A phenylalanine on one of the target's strands is the landmark of this site, with both helices of the starting 63-residue minibinder gathered around its ring. The target is an Activator of Hsp90 ATPase homologue 1/2-like C-terminal domain-containing protein from Paracoccaceae. All structures and binding effects here are a prediction model's plausible guesses, and none has been measured.

Target sequence: MSTDLDLILTRQVKASPATAYRCRTEPELLMQFFAPKPGRTTEARVDLRPGGAFYTKMEFEQFGEIETEGCYLIVEPAKRLVFTDCLTAEFRPSTKPFFTADLSFTETDQGCEYRVIARHGSEDSVKRHLEMGFHEGWGTVAGQLAALAESLDAA

Starting binder: GLSAAELTAILFAIAAFRFRLEKLAKGGGSEEEVEKLRKRFEEMVKEFRKLLKEERRERRERQ

The two are predicted to dock like this:
């Protein structure tokens, strides 16, 4: 159930839930969509289990590199993936927690509904995430995921 | 300072904004509209660089 502490993004994907899930969980596929173009994801580690590390390194010409780190909480193949920056590998508390991403992949007549729920610990965090451009940024990435997944199913 | 996730959120939004600006400029948006967006994009980049520099300094100080 979503609350006032959540931001929600939904994207229709003309590919199966399994294919969209692969894009989120296979490092070589994740690296193709995760950074908004023209940025690049140059490293990804996906230890796909509760407490397993989620890590990316991205490069942007004007900004250099940005690293993300967190861990997975729930792994349900082709159905649901939950990860957080509030913990690092083995559920170790992070120093600057921000949000938990609750991703679902639901079969539809045309393929898959990809849904992202960003869950926050405070109204201040939700408002800041919204003002930082959650919908614009994660929406762009969801579009890149959709394009990749659709190309994989068309092949 | 900001967390890596917060910096990532801003960066993703900047990249999305850049894409929209480039489409508008190529797609025949008015010169006035394009210039407004370009100025806003430059402001976003400037502010983000300050945030990155601050976070990188803080990271070094924690080591």
């Amino acid at each position: 159930m979503s609350t006032d502490l959540d931001l929600i993004l939904t994207r229709q994907v003309k590919a199966s839930p399994a294919t969209a899930y692969r894009c989120r969980t296979e490092p070589e596929l994740l690296m193709q969509f995760f950074a908004p173009k023209p940025g690049r994801t140059t490293e990804a580690r996906v230890d796909l289990r509760p407490g397993g590390a989620f890590y990316t390194k991205m490069e942007f010409e004007q900004f250099g590199e940005i690293e993300t780190e967190g861990c997975y909480l729930i792994v349900e193949p082709a159905k649901r993936l939950v990860f957080t920056d509030c913990l690092t590998a083995e559920f170790r508390p992070s120093t600057k927690p921000f949000f938990t991403a609750d991703l679902s992949f639901t079969e539809t007549d045309q393929g898959c509904e990809y849904r992202v729920i960003a869950r926050h610990g405070s109204e201040d965090s939700v408002k800041r995430h919204l003002e930082m451009g959650f919908h614009e940024g994660w929406g762009t990435v969801a579009g890149q995921l959709a394009a990749l997944a659709e190309s994989l199913d068309a092949a | 300072g900001l967390s890596a996730a917060e910096l990532t959120a801003i960066l993703f939004a900047i990249a999305a904004f850049r894409f929209r600006l480039e489409k508008l400029a190529k797609g025949g948006g008015s010169e006035e509209e394009v210039e407004k967006l370009r100025k806003r994009f430059e402001e976003m980049v400037k502010e983000f660089r300050k945030l990155l520099k601050e976070e990188r300094r803080e990271r070094r100080e924690r080591q």

Each design modifies the baseline, meaning the best binder so far.

## Design 1: position 6

Following p.Glu6Phe, the complex shows impaired predicted binding. Glu6, in helix 1, rests against target Phe98 and Met132 and forms a salt bridge with target Arg128. Phenylalanine touches all three but cannot pair with the charge, which probably explains the loss. Binder Gly1 also loses its backbone hydrogen bond to target Lys96.

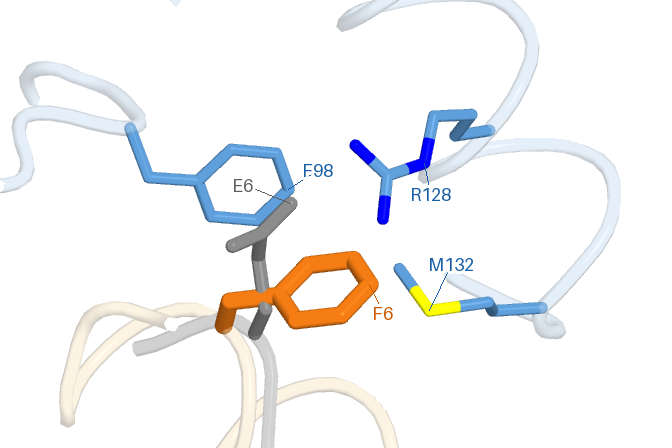
The p.Glu6Phe site, with the old side chain gray, the new one orange, and target Phe98, Arg128 and Met132 blue. Each close-up shows one of several predicted models, with close polar atoms joined by dashes; some don't hold up in repeat predictions, and the text doesn't count them.

## Design 2: position 52

The p.Leu52Met mutant should bind about as well as the baseline. Leucine, in helix 2, contacts target Phe63 and Ile66, whereas methionine keeps only Ile66. A new salt bridge from binder Glu55 to target Lys96 may compensate. Leucine stays.

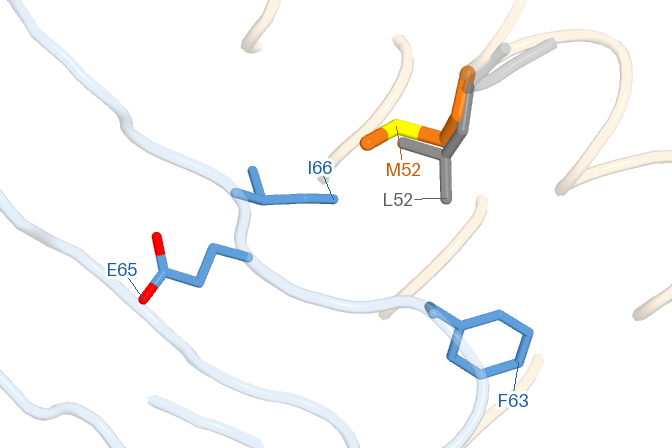
The p.Leu52Met site beside target Phe63, Glu65 and Ile66.

## Design 3: positions 2, 8 and 12

In this model, p.Leu2Gln, p.Thr8Glu and p.Phe12His appear to weaken binding. Loop position 2 remains peripheral. In helix 1, Phe12 fills a greasy pocket of target Phe34, Pro36, Met58, Gly137 and Val141. Histidine keeps most of these contacts and hydrogen-bonds to the Phe34 backbone, while Glu8 reaches beyond target Thr68 to Phe34 and Met58. Burying polar groups there is plausibly costly, though no single substitution can be blamed.

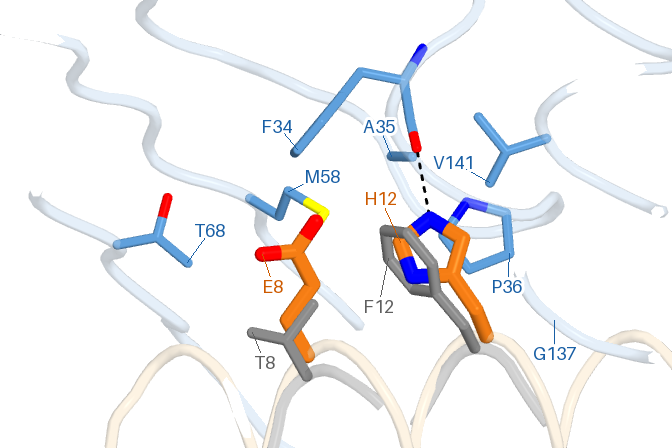
The p.Phe12His and p.Thr8Glu sites among target Phe34, Pro36, Met58, Thr68 and Val141.

## Design 4: positions 6, 9 and 56

With p.Glu6His, p.Ala9Trp and p.Arg56Leu, predicted binding is severely impaired. The binder cannot be placed reliably, so its new contacts are unknown. Previously, Glu6 paired with target Arg128, little Ala9 sat against target Met132, and Arg56 in helix 2 hydrogen-bonded to the target backbone at Phe63 and Glu65. Lost polar bonds and added bulk could both contribute.

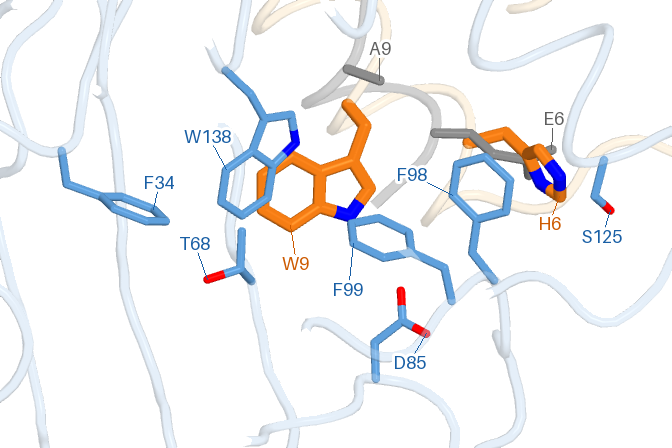
The p.Ala9Trp and p.Glu6His sites, drawn with target Phe98, Phe99 and Trp138.

## Design 5: position 55

The p.Glu55Tyr mutant is expected to bind more tightly than the baseline. Neither residue at this helix 2 position makes a lasting target contact, so the contacts do not explain the gain. Tyr55 joins the baseline.

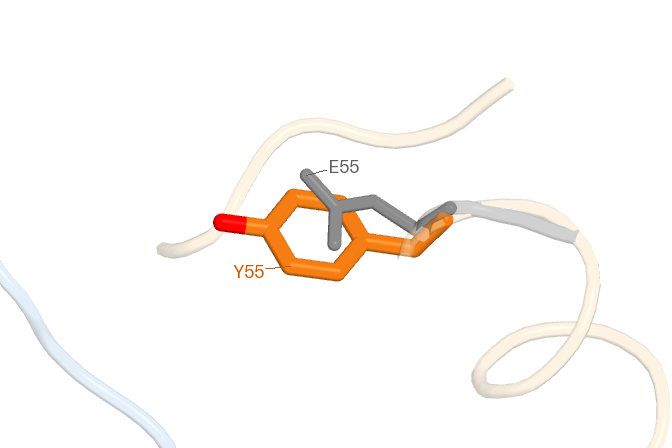
The p.Glu55Tyr site, with no target residue near enough to draw.

## Design 6: positions 2, 6 and 9

As modelled, p.Leu2Tyr, p.Glu6Asn and p.Ala9Ser leave a poorer binder. Where Leu2 only grazed target Lys96, tyrosine hydrogen-bonds to target Arg128. Position 9 trades its contact with target Met132 for a hydrogen bond to target His129. Asn6, however, keeps only target Phe98, and the new bonds may not repay the missing salt bridge.

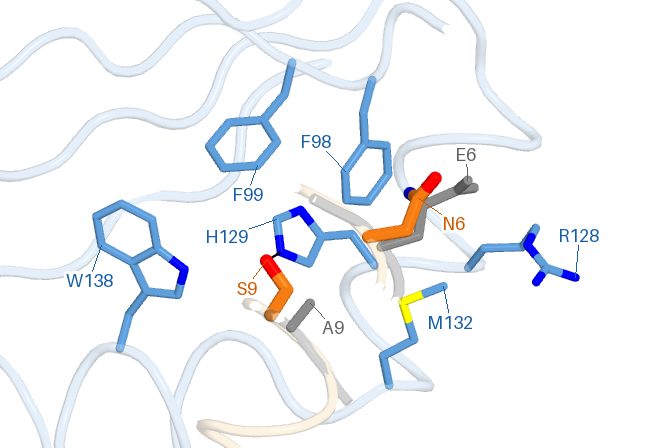
The p.Glu6Asn and p.Ala9Ser sites near target Phe98, Arg128, His129 and Met132.

## Design 7: position 48

Following p.Phe48Gln, computed binding declines. The helix 2 phenylalanine lies against target Phe63, an aromatic pairing that glutamine cannot reproduce. Gln48 instead brushes target Met132, and binder Arg49 and Arg56 lose hydrogen bonds to the target backbone at Gln62 and Glu65. This suggests that the ring helps set the binder's orientation.

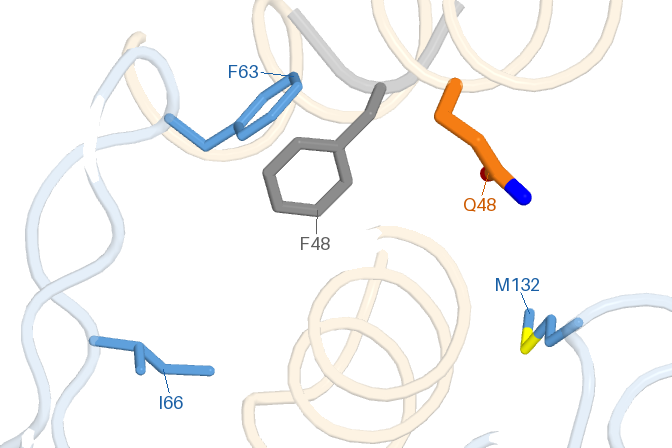
The p.Phe48Gln site with target Phe63, Ile66 and Met132.

## Design 8: position 56

The p.Arg56Ile mutant is predicted to bind far more weakly than the baseline. Arginine's long side chain donates hydrogen bonds to the target backbone at Phe63 and Glu65. Isoleucine has neither the reach nor the donors and makes no stable contact. Binder Thr8 and Phe12 also lose contacts, so Arg56 may steady the wider interface.

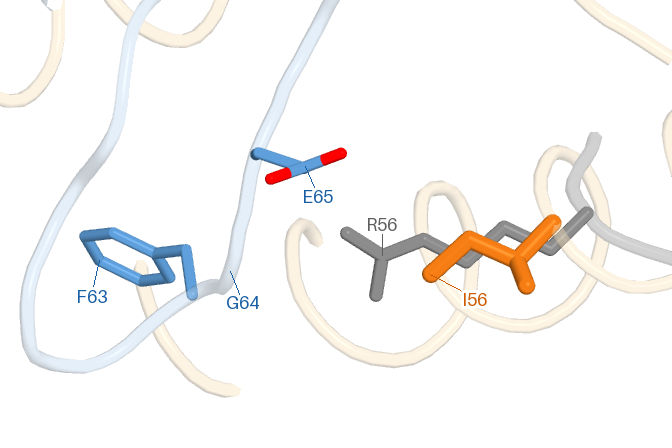
The p.Arg56Ile site beside target Phe63, Gly64 and Glu65.

## Design 9: position 6

In this model, p.Glu6Arg appears to make binding much worse. Arginine still lies against target Phe98 and Met132, but the salt bridge to target Arg128 disappears, as do some contacts of binder Gly1, Ala9 and Phe12. Together with design 1, this suggests that packing alone is insufficient here and that negative charge matters.

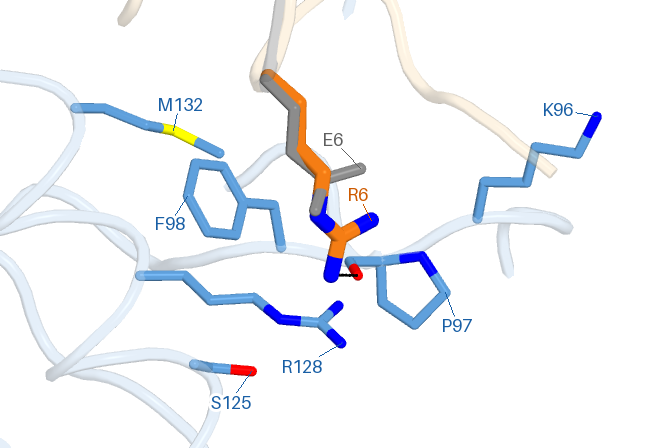
The p.Glu6Arg site near target Lys96, Phe98, Arg128 and Met132.

## Design 10: positions 2, 3 and 56

After p.Leu2Met, p.Ser3Gln and p.Arg56Glu, predicted binding falls sharply. No trustworthy arrangement of the complex emerges. The original loop residues lay by target Lys96, and glutamate cannot donate the hydrogen bonds of Arg56. Design 8 makes position 56 the leading suspect, without clearing the loop substitutions.

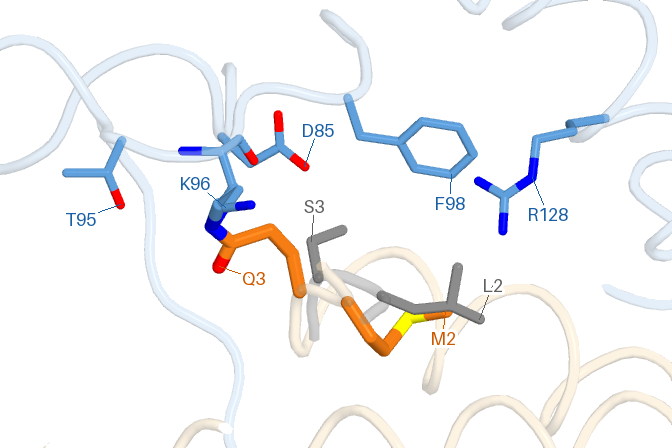
The p.Ser3Gln and p.Leu2Met sites, drawn with target Asp85, Lys96, Phe98 and Arg128.

## Design 11: position 59

The p.Arg59Gln mutant should bind much as the baseline does. This helix 2 position gives up a salt bridge to target Glu67 and gains nothing steady in return, so that ion pair seems dispensable. The baseline keeps arginine.

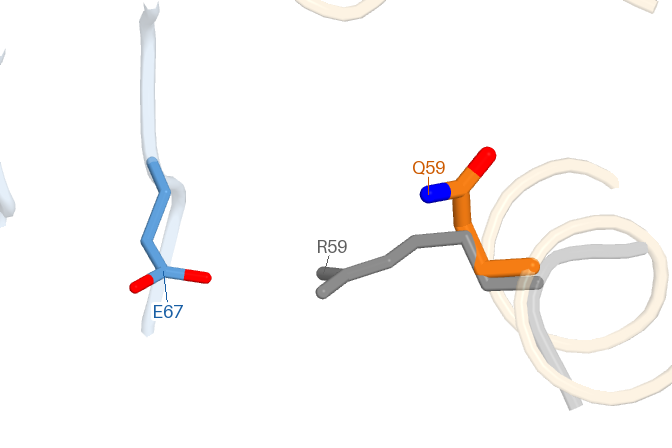
The p.Arg59Gln site with target Glu67.

## Design 12: positions 8, 9 and 10

In the model, p.Thr8Ala, p.Ala9Asn and p.Ile10Arg together improve binding. Ala8 largely releases target Thr68. Position 9 leaves target Met132 to nestle against target Phe98, Phe99 and His129, with its amide hydrogen-bonding to His129 and target Trp138. Arg10 preserves isoleucine's contact with Met132, despite approaching the like charge of target Arg128.

Satisfying polar ring nitrogens within an aromatic pocket is an attractive explanation, but the credit belongs to the three substitutions jointly. All enter the baseline, which also gains a hydrogen bond from binder Ser3 to target Asp85.

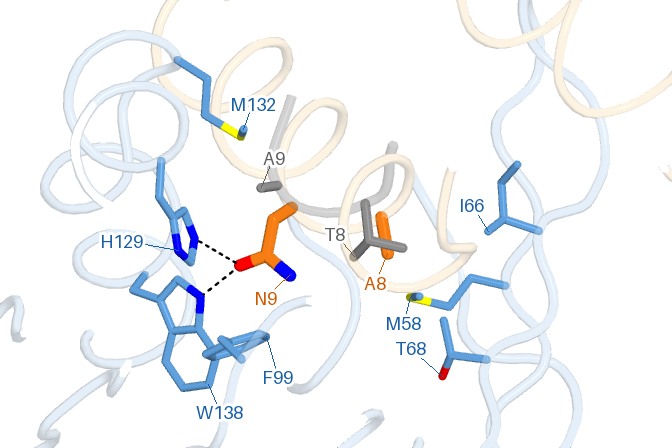
The p.Ala9Asn and p.Thr8Ala sites among target Thr68, Phe99, His129 and Trp138.

## Design 13: positions 8, 17 and 56

Following p.Ala8Met, p.Phe17Met and p.Arg56Phe, modelled binding is greatly impaired. Met8 makes fuller contact with target Met58 and Thr68, but position 17, further along helix 1, lets go of target Glu136. Phe56 loses the hydrogen bond to the target's Phe63 backbone. That loss fits design 8, although the other substitutions may contribute.

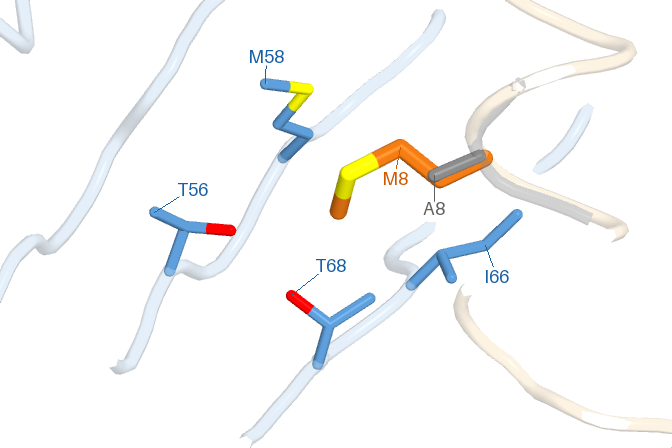
The p.Ala8Met site beside target Thr56, Met58, Ile66 and Thr68.

## Design 14: positions 4, 9 and 14

The mutant carrying p.Ala4Gly, p.Asn9Lys and p.Ile14Leu is expected to bind less tightly than the baseline. Gly4 loosens contact with target Thr68 and may destabilize helix 1, while Leu14 loses a faint touch on target Phe63. Lys9 occupies asparagine's pocket without its hydrogen bonds, plausibly burying an unpaired charge.

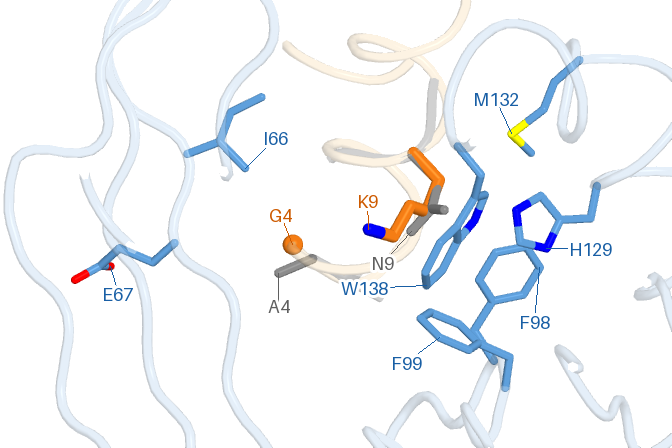
The p.Asn9Lys and p.Ala4Gly sites with target Thr68, Phe98, Phe99, His129 and Trp138.

## Design 15: position 10

In this model, p.Arg10Ser appears to leave the binder worse at binding. Serine removes the like charge near target Arg128 but scarcely reaches target Met132, which also loses contact with binder Glu6. Isoleucine and arginine both cover that methionine, so nonpolar reach seems to matter more than relieving repulsion.

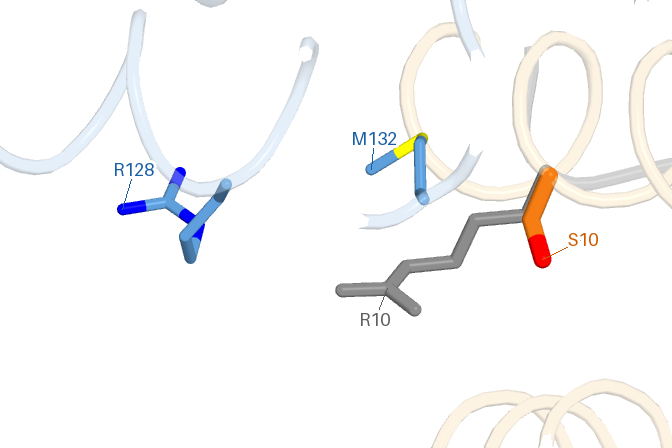
The p.Arg10Ser site beside target Arg128 and Met132.

## Design 16: positions 9, 15 and 59

With p.Asn9Ser, p.Ala15Met and p.Arg59Lys, predicted binding is essentially unchanged. Ser9 keeps the hydrogen bonds to target His129 and Trp138 but loses target Phe98 and Phe99. Met15, in helix 1, extends from target Pro36 to Pro38 and Phe60, and Lys59 turns a marginal contact with target Glu67 into a salt bridge. Gains and losses may cancel, and none of these is kept.

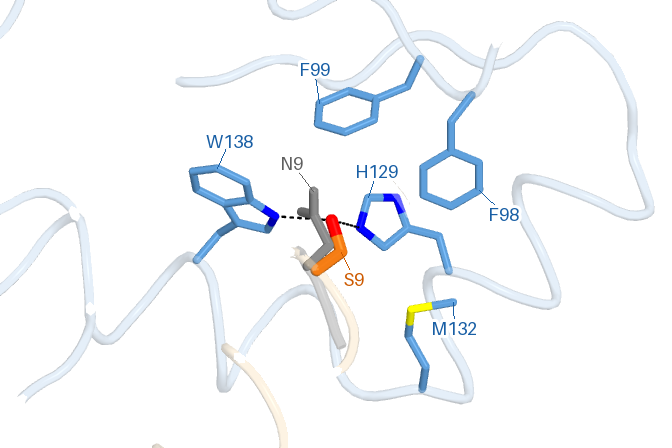
The p.Asn9Ser site among target Phe98, Phe99, His129, Met132 and Trp138.

## What the target wants

The best overall is design 12, which carries p.Thr8Ala, p.Ala9Asn, p.Ile10Arg and the earlier p.Glu55Tyr. It is predicted to bind far better than the starting binder, through a confidently modelled interface.

Final binder: GLSAAELANRLFAIAAFRFRLEKLAKGGGSEEEVEKLRKRFEEMVKEFRKLLKEYRRERRERQ

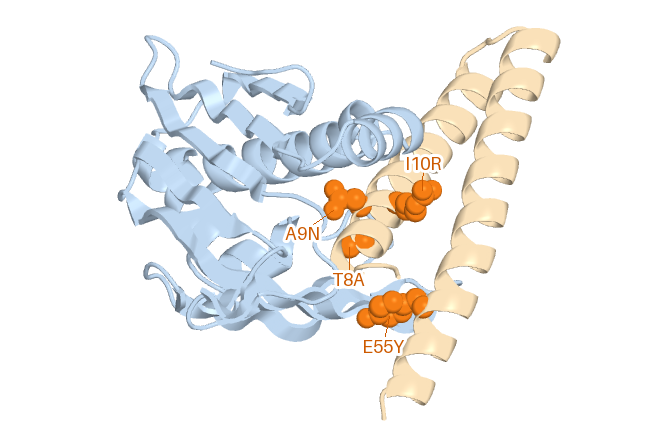
The final complex, with the target pale blue, the binder pale orange, and side chains that differ from the start as orange spheres.

The predictions most clearly favor two polar anchors on the binder: arginine at 56, donating to the target backbone at Phe63, and glutamate at 6, pairing with target Arg128. Every design replacing either fares worse, whereas the salt bridge at 59 appears optional.

They also favor hydrophobic cover, with binder Phe48 against target Phe63 and, on less direct evidence, binder Phe12 in the pocket around target Phe34 and Met58. Position 9 seems to suit a compact, neutral hydrogen-bonding residue facing target His129 and Trp138, and position 10 a side chain large enough to cover target Met132. Tyrosine is favored over glutamate at 55 for no evident contact reason.

The predictions argue against a nonpolar residue at 56, a nonpolar or positive one at 6, a polar one at 48 and a very short one at 10. More tentatively, since these come in combinations, they disfavor a charge at 8 or 9 and a polar ring at 12.